# Antibody substitutions against a phage tail tube assembly chaperone

The target is a phage tail tube assembly chaperone from Limosilactobacillus, possibly a single domain of it.

Target sequence: MEIYVKLFDKKFNVNVTNKVFRETMLAQKAFAEMNNTAGKSDAEIFDTSIAANKQAVNYLKDTLKLTKKQTDALDNMDFDETMSTANYVCYRAMGMSDEQIEAEKEKVAEDPKK

Starting antibody Fv, with heavy chain (HC) and light chain (LC) each numbered sequentially: VH: QVQLQQSGAEVKKPGESLKISCEASGYFLRKNYIGWVRQMPGKGLEWMGIINIDKGRTRYSPPFQGQVTITADRSITTAYLEWSSLKASDTAMYYCARAQVLFGFRAYDPWGQGTLVTVSS VL: DIQMTQSPDSLAVSLGERATINCESSQTLQLFRMLFSYLAWYQQKPGQPPKLLISWGSLRQSGVPDRFSGSGSGTSFTLTISSLQAEDVAVYYCQQSYTGVVTFGQGTRLEIK

Backbone model:
Amino acid sequence: MEIYVKLFDKKFNVNVTNKVFRETMLAQKAFAEMNNTAGKSDAEIFDTSIAANKQAVNYLKDTLKLTKKQTDALDNMDFDETMSTANYVCYRAMGMSDEQIEAEKEKVAEDPKK
Amino acid sequence: QVQLQQSGAEVKKPGESLKISCEASGYFLRKNYIGWVRQMPGKGLEWMGIINIDKGRTRYSPPFQGQVTITADRSITTAYLEWSSLKASDTAMYYCARAQVLFGFRAYDPWGQGTLVTVSS
Amino acid sequence: DIQMTQSPDSLAVSLGERATINCESSQTLQLFRMLFSYLAWYQQKPGQPPKLLISWGSLRQSGVPDRFSGSGSGTSFTLTISSLQAEDVAVYYCQQSYTGVVTFGQGTRLEIK
Repeated sequence: MEIYVKLFDKKFNVNVTNKVFRETMLAQKAFAEMNNTAGKSDAEIFDTSIAANKQAVNYLKDTLKLTKKQTDALDNMDFDETMSTANYVCYRAMGMSDEQIEAEKEKVAEDPKK
Repeated sequence: QVQLQQSGAEVKKPGESLKISCEASGYFLRKNYIGWVRQMPGKGLEWMGIINIDKGRTRYSPPFQGQVTITADRSITTAYLEWSSLKASDTAMYYCARAQVLFGFRAYDPWGQGTLVTVSS
Repeated sequence: DIQMTQSPDSLAVSLGERATINCESSQTLQLFRMLFSYLAWYQQKPGQPPKLLISWGSLRQSGVPDRFSGSGSGTSFTLTISSLQAEDVAVYYCQQSYTGVVTFGQGTRLEIK
């Protein structure tokens, strides 16, 4: 499928292979674990956030087949935008339309246009 | 780690107004969402609504839409639950809780200690 | 809105035995082929706020003993305590967040037999 990724202002062709499916599930798990803060020290929360960010970067690189230049550019990009982009690609890879993704954002009183 | 401190117990009469608070402290993720949950004496949990503290945007459960007001003060990371005119049926324990949000998924951790509101003649 | 029905309303289980609590939703809580479900489990002991045990249907929260596990998909979900301890006496709630309106199950009271 072809998806527009705002972070790069580009369209990417994503083919949902077994590898992409597994990486999508792993990314979703890492993002959920970042939110699991009960009983964790501040240092553990920080480590989990670093791990989730690394997973998001690797997921985007592998799934969008980013060039070295695009991959290197991720280090200079906003953390929240990177995480949101990885989540967006996850949902698109699972077959959600842009309309369905927008509906998910509305559940939590987020900006519906982003 | 995040901690939630709620304002103290309230004893009110029907028709009075009330505003209770939930102050969040500790390490924060970039987005702060606070939900409010009612528990009537001897009953289960009822989700009332959620607020994004940073944006002030809200979403209510239909039975509570127009019955209560959820607001926030971003400068002190505090959410509020407000009634303009209390009823005896508002007697309950009110919890605030921080939402763990991933896209549309919401689970609540941690929870405040609760605010008991008693409304009687 | 999504109705959440727990069963049983109460149960008594001997120390060290398995406790099983079921939760049924009026519609699917699983989005497409996602591994996780829009379901959470809570424990509430008398005089205490609820405590999150399980998120995403099966993801155990930090500090929750590994005797607690969540399973199920679609419309049918289960909380299992593999070996009941005295401190597990509580009311347990399931909670959906599949729609914009969160709903809880009615609760299941767990006691020592």

All structures here are modeled, so every effect on binding is a prediction and not a measurement.

## Trial 1: HC R57K and G104S

Relative to the starting design, this pair is predicted to strengthen binding. In CDR-H2, HC R57 forms a salt bridge with target D111 and lies against A109 and P112. Lysine keeps the A109 contact but hydrogen bonds to the E110 backbone instead. In CDR-H3, HC G104 only grazes the target, whereas serine hydrogen bonds to target E104, which LC Y38 releases along with Y91.

A small hydroxyl suits a carboxylate partner, though either substitution could account for the gain. This variant becomes the template, the design on which further substitutions are made.

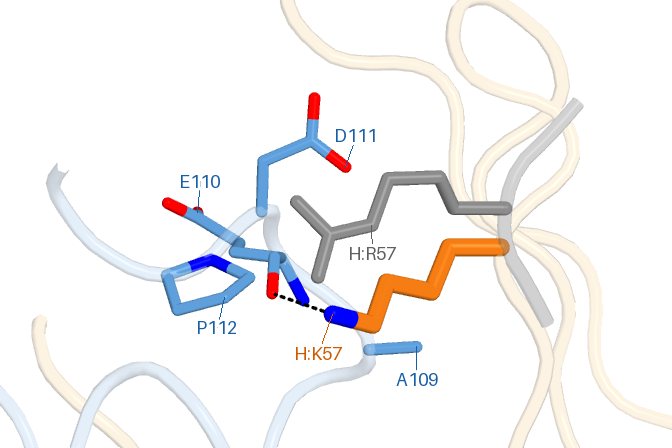
HC R57K near target A109, E110, D111 and P112, with the old side chain in gray, the new one in orange and target residues in blue. Dashes in these pictures mark polar contacts in a single prediction; the discussion ignores those that don't recur across predictions.

## Trial 2: HC I53L and L102G, LC F32G and Y98V

The combination brings a large predicted loss. In the template, HC L102 rests on target F31 and A32, and LC F32 on M96 and Q100. LC Y98 binds K107 through its backbone, while HC I53 has no stable contact.

The variant cannot be placed reliably, so its contacts are unknown. The glycines remove hydrophobic surface and may loosen their loops, a plausible but unconfirmed cause. The template stands.

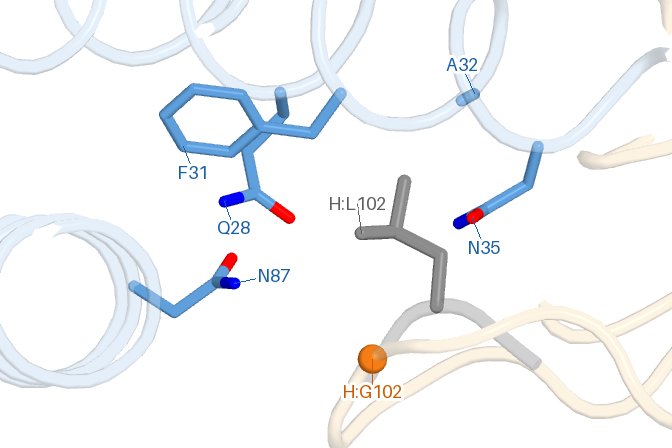
HC L102G beside target Q28, F31, A32, N35 and N87.

## Trial 3: HC G26L and R98V, LC S62P and Y98D

Predicted affinity is far lower, and the set is discarded. HC G26 makes no lasting contact in the template, and HC R98 brushes target T37. The backbones of LC S62 and Y98 hydrogen bond to target N36 and K107, respectively, and the serine also meets K40.

Again, no dependable model of the complex emerges. Proline lacks an amide hydrogen and restricts the backbone, which could disturb the N36 bond, but the other substitutions may matter as much.

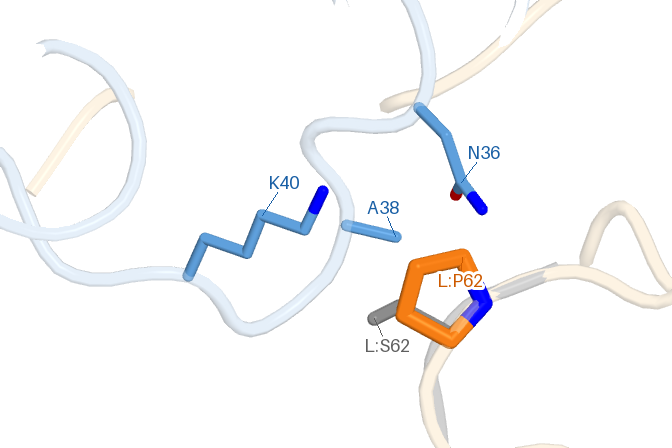
LC S62P laid onto the template's pose, near target N36, A38 and K40.

## Trial 4: HC I50A, F103I and R106Y, LC F32L

These substitutions are predicted to be severely damaging and are not kept. HC F103 ordinarily lies against target Y91, M96 and E104, and LC F32 shares M96. HC R106 runs along K107 and V108 and hydrogen bonds to the K107 backbone. HC I50 just reaches A109.

The variant's position is too uncertain to interpret. Smaller aliphatic groups may cover M96 less well than aromatic rings, and tyrosine may not reproduce arginine's hydrogen bond.

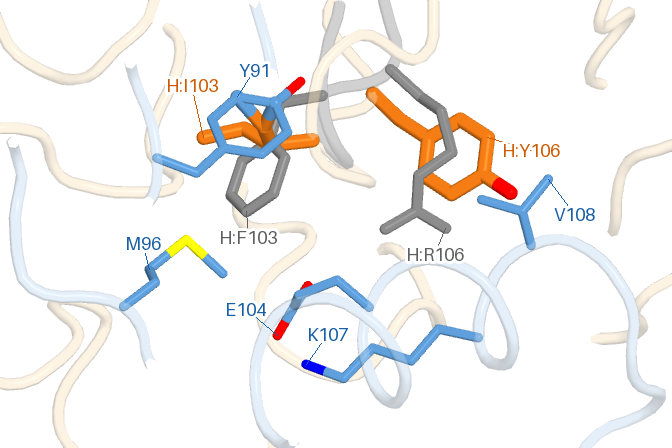
HC F103I and R106Y with target Y91, M96, E104, K107 and V108.

## Trial 5: HC L102H

This single substitution gives a predicted gain. Histidine preserves leucine's contacts with target F31 and A32 while adding contact and a hydrogen bond with Q28. Nearby, HC F103 picks up K105, although some packing elsewhere lapses.

This face of the target helix mixes nonpolar side chains with amides. Imidazole probably suits it by offering both a flat surface and hydrogen-bonding nitrogens. HC H102 joins the template.

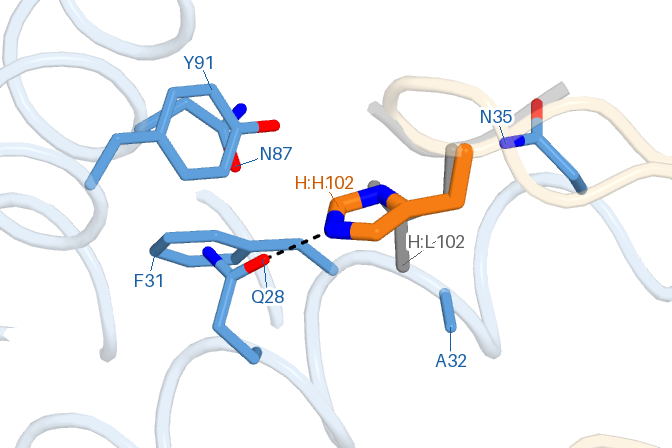
HC L102H among target Q28, F31, A32, N35, N87 and Y91.

## Trial 6: HC K55Y, LC L35P, S55V and S58D

Together, these are predicted to be advantageous. HC K55 has no persistent partner, but tyrosine lies against target D111 and hydrogen bonds to it. In CDR-L1, replacing LC L35 with proline shifts contact from target F21 and M25 to M25, Q28 and K29. LC V55, in the framework, skims N36, and position 58 stays off the target.

New hydrogen bonds also link HC N52 to the A109 backbone and HC Q100 to the T37 and A38 backbones. Tyrosine's reach and proline's rigidity are both plausible contributors, and the whole set is carried forward.

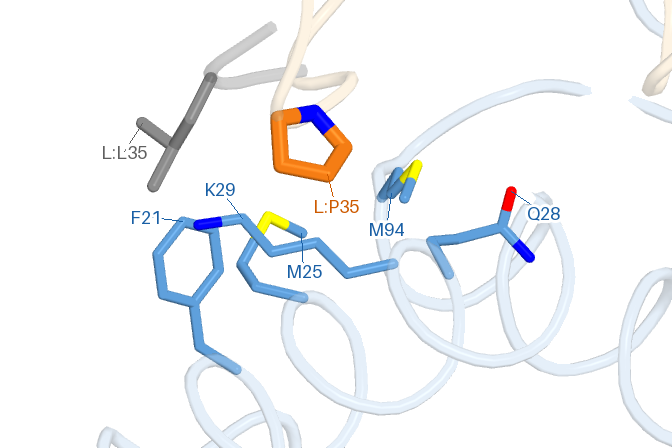
LC L35P alongside target F21, M25, Q28, K29 and M94.

## Trial 7: HC H102S

Serine is predicted to weaken binding sharply. In the current template, HC H102 hydrogen bonds to target Q28 and N35 while covering F31 and A32. Serine retains only a glancing contact with N35, and HC Q100 trades its bonds to T37 and A38 for one to the N35 backbone.

Polarity alone is evidently insufficient: the side chain seems to need enough bulk to span this patch. Histidine stays.

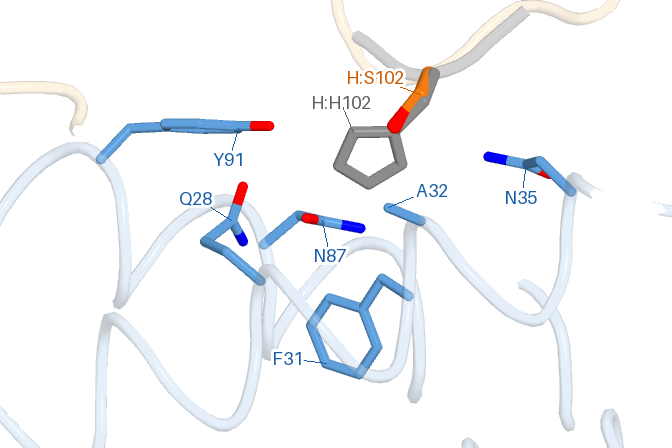
HC H102S with target Q28, F31, A32, N35, N87 and Y91.

## Trial 8: HC Y33H and R98K, LC F32I and G100R

The result is a predicted loss. At HC 33, tyrosine's packing against target V108 gives way to a histidine hydrogen bond with that residue's backbone. HC K98 loses arginine's faint touch on T37, and LC I32 abandons M96 and Q100. LC R100 contacts K107 more fully than glycine does, while HC R59 leaves K107 and forms a salt bridge with E106.

The new polar interactions may not repay the lost aromatic packing, though no substitution is isolated. The template is unchanged.

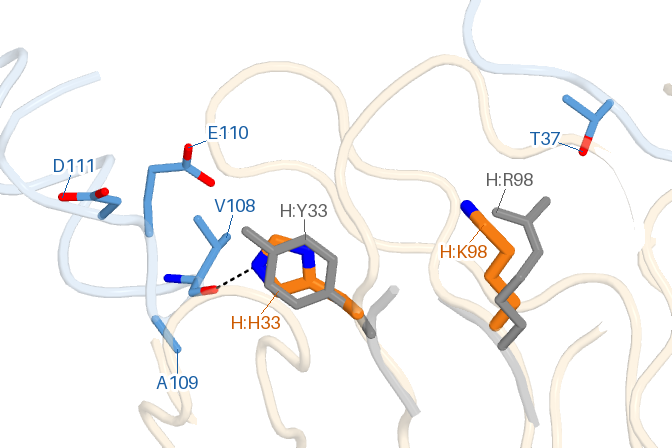
HC Y33H and R98K with target T37, V108, A109, E110 and D111.

## Trial 9: HC Y55H, R98Y and H102I, LC W56Y

Predicted affinity falls steeply. HC H55 fails to hold target D111, and HC Y98 no longer reaches T37. HC I102 touches A32 and N35 but gives up F31 and histidine's hydrogen bonds. LC Y56 keeps tryptophan's contact with A32.

The bonds from HC N52 and Q100 to the target backbone also disappear. The loss is consistent with a preference for hydrogen bonding at HC 55 and 102, without showing which change dominates. None is retained.

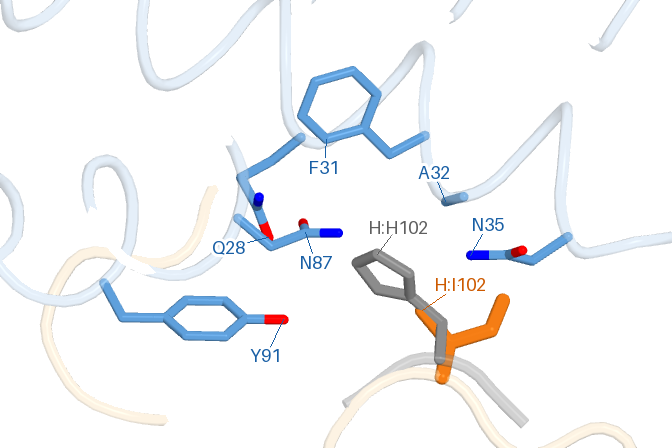
HC H102I near target Q28, F31, A32, N35, N87 and Y91.

## Trial 10: LC R33I

Isoleucine is predicted to weaken binding. LC R33 lies against target F21, whereas isoleucine contacts M96. Its neighbor LC F32 loses M96 and Q100, and LC P35 loses Q28. New contacts from HC L29 to T37 and from HC R30 to D80 apparently do not compensate.

Arginine's long chain can lie along an aromatic ring. The shorter, branched isoleucine may instead compete with LC F32 for M96 and unsettle the loop. Arginine remains.

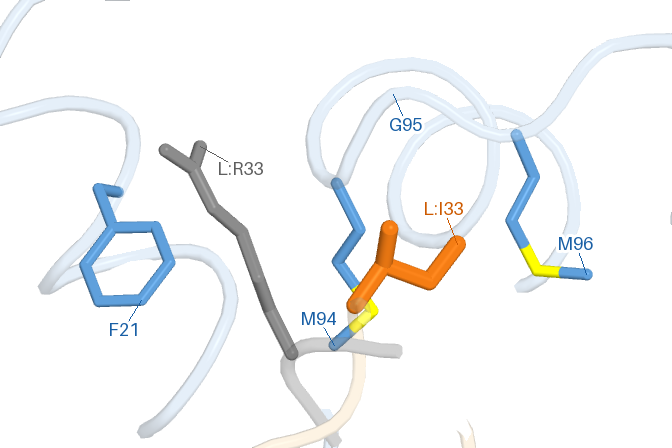
LC R33I beside target F21, M94, G95 and M96.

## Trial 11: HC Y55K and LC P35L

With these starting residues restored, predicted affinity is lower. Lysine loses tyrosine's hold on target D111, and leucine keeps M25 but not Q28 or K29. HC K57 gains contact with E110 and D111, while the HC N52 and Q100 bonds acquired in trial 6 vanish.

Because LC V55 and D58 are still present, the comparison supports HC Y55 and LC P35 as a useful pair, without separating their contributions. Both stay in the template.

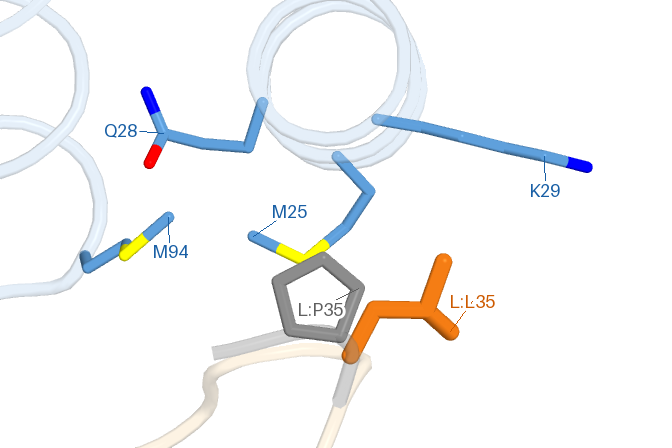
LC P35L with target M25, Q28, K29 and M94.

## Trial 12: HC Y33D

Aspartate is predicted to be strongly damaging. The tyrosine in CDR-H1 rests against target V108, but its replacement scarcely reaches V108 or A109. More distant contacts also fail, including HC Q100 with T37 and A38 and LC R33 with F21.

The likely cost is the loss of a broad surface against valine, perhaps compounded by placing negative charge near target E110 and D111. Tyrosine is retained.

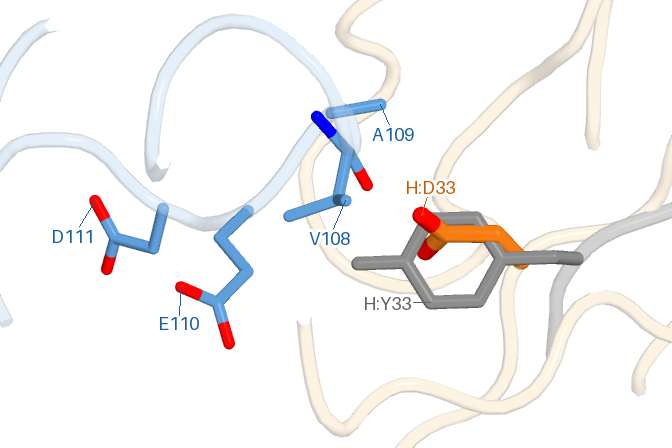
HC Y33D near target V108, A109, E110 and D111.

## Trial 13: LC L31Y and F36N

A large predicted loss follows these CDR-L1 substitutions. LC Y31 keeps leucine's contact with target E104, adds a hydrogen bond to it and reaches M96. LC N36 loses phenylalanine's marginal contact with A32. Elsewhere, HC F103 leaves target I101 and LC F32 leaves Q100.

These contacts do not readily explain so large an effect. Tyrosine may crowd its neighbors, or LC F36 may support the loop's shape. The template stays as it is.

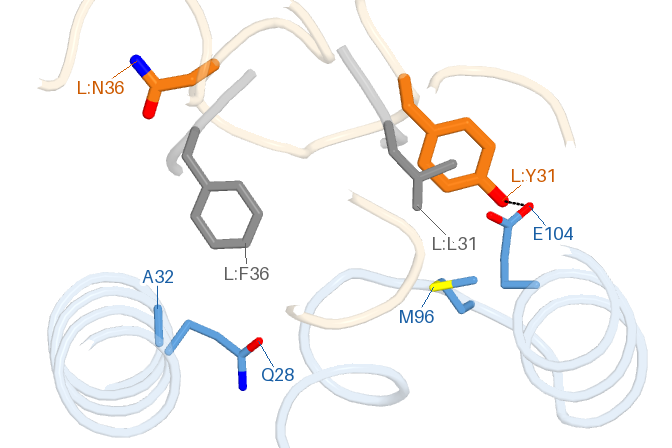
LC L31Y and F36N with target Q28, A32, M96 and E104.

## Trial 14: HC S104F and LC P35W

The pair is predicted to weaken binding greatly and is dropped. HC F104 gives up serine's hydrogen bond to target E104 and contacts Q28, Y91, M94 and M96 instead. LC W35 retains only M25 from proline's contacts. HC H102 loses its bond to N35, and HC Q100 those to T37 and A38.

The large rings probably force a different fit, in which added hydrophobic contact displaces useful polar interactions.

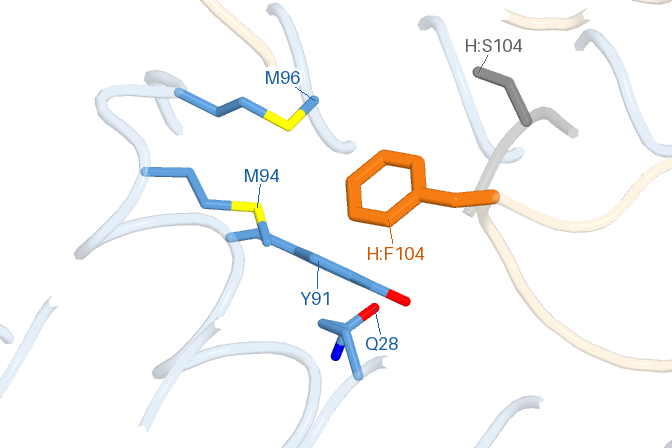
HC S104F with target Q28, Y91, M94 and M96, showing the template laid onto the variant's pose.

## Trial 15: LC L59F and T99S

These substitutions yield a predicted gain and are adopted. In CDR-L2, LC L59 only skirts target E33 and N36, whereas phenylalanine settles against E33, which LC W56 now also contacts. LC 99 remains at the edge of K107 with either side chain. HC Q100 exchanges its A38 backbone bond for one to the T37 side chain, and HC K57 bonds to the E110 backbone.

Fuller coverage of the helix around E33 is a reasonable explanation, although phenylalanine is not tested alone.

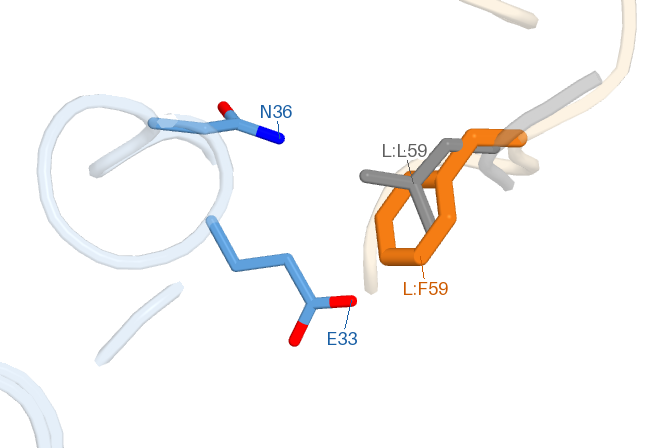
LC L59F beside target E33 and N36.

## The final design

The trial 15 variant is the best overall, with a confidently modeled interface and much higher predicted affinity than the starting design. It carries HC K55Y, R57K, L102H and G104S, and LC L35P, S55V, S58D, L59F and T99S.

Final sequences: VH: QVQLQQSGAEVKKPGESLKISCEASGYFLRKNYIGWVRQMPGKGLEWMGIINIDYGKTRYSPPFQGQVTITADRSITTAYLEWSSLKASDTAMYYCARAQVHFSFRAYDPWGQGTLVTVSS VL: DIQMTQSPDSLAVSLGERATINCESSQTLQLFRMPFSYLAWYQQKPGQPPKLLIVWGDFRQSGVPDRFSGSGSGTSFTLTISSLQAEDVAVYYCQQSYSGVVTFGQGTRLEIK

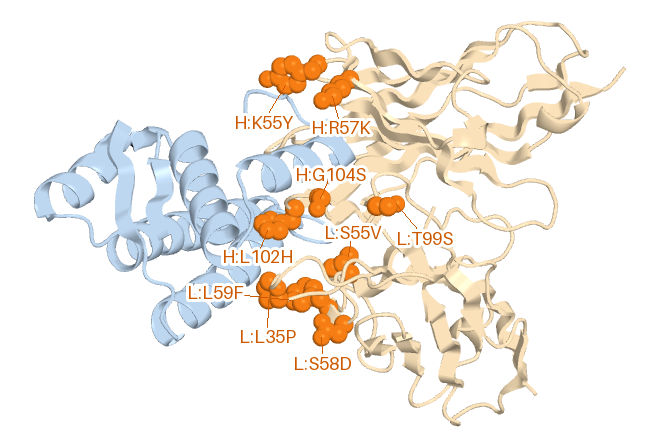
The final complex, with the target in pale blue, the antibody in pale orange and side chains that differ from the start as orange spheres.

## What the predictions favor

The clearest preferences come from single substitutions. HC 102 favors histidine, which covers target F31 and A32 while hydrogen bonding to Q28 and N35. HC 33 favors tyrosine over aspartate against V108, and LC 33 favors arginine, which reaches F21, over isoleucine.

Grouped substitutions give less direct support for aromatic rings at HC 103 and LC 32 around target M96, and at LC 59 against E33. They also point to a small hydroxyl at HC 104 for E104, tyrosine at HC 55 for D111 and a compact proline at LC 35 along M25, Q28 and K29. The best model further holds the target backbone from E106 to E110 through HC N52, K57, R59 and R106 and LC Y98, and T37 through HC Q100.

The predictions argue against shrinking the side chains at HC 33 and 102, stripping aromatic cover from M96, or placing bulky rings at HC 104 and LC 35 together. They favor a new contact mainly when the surrounding packing and hydrogen bonds survive it.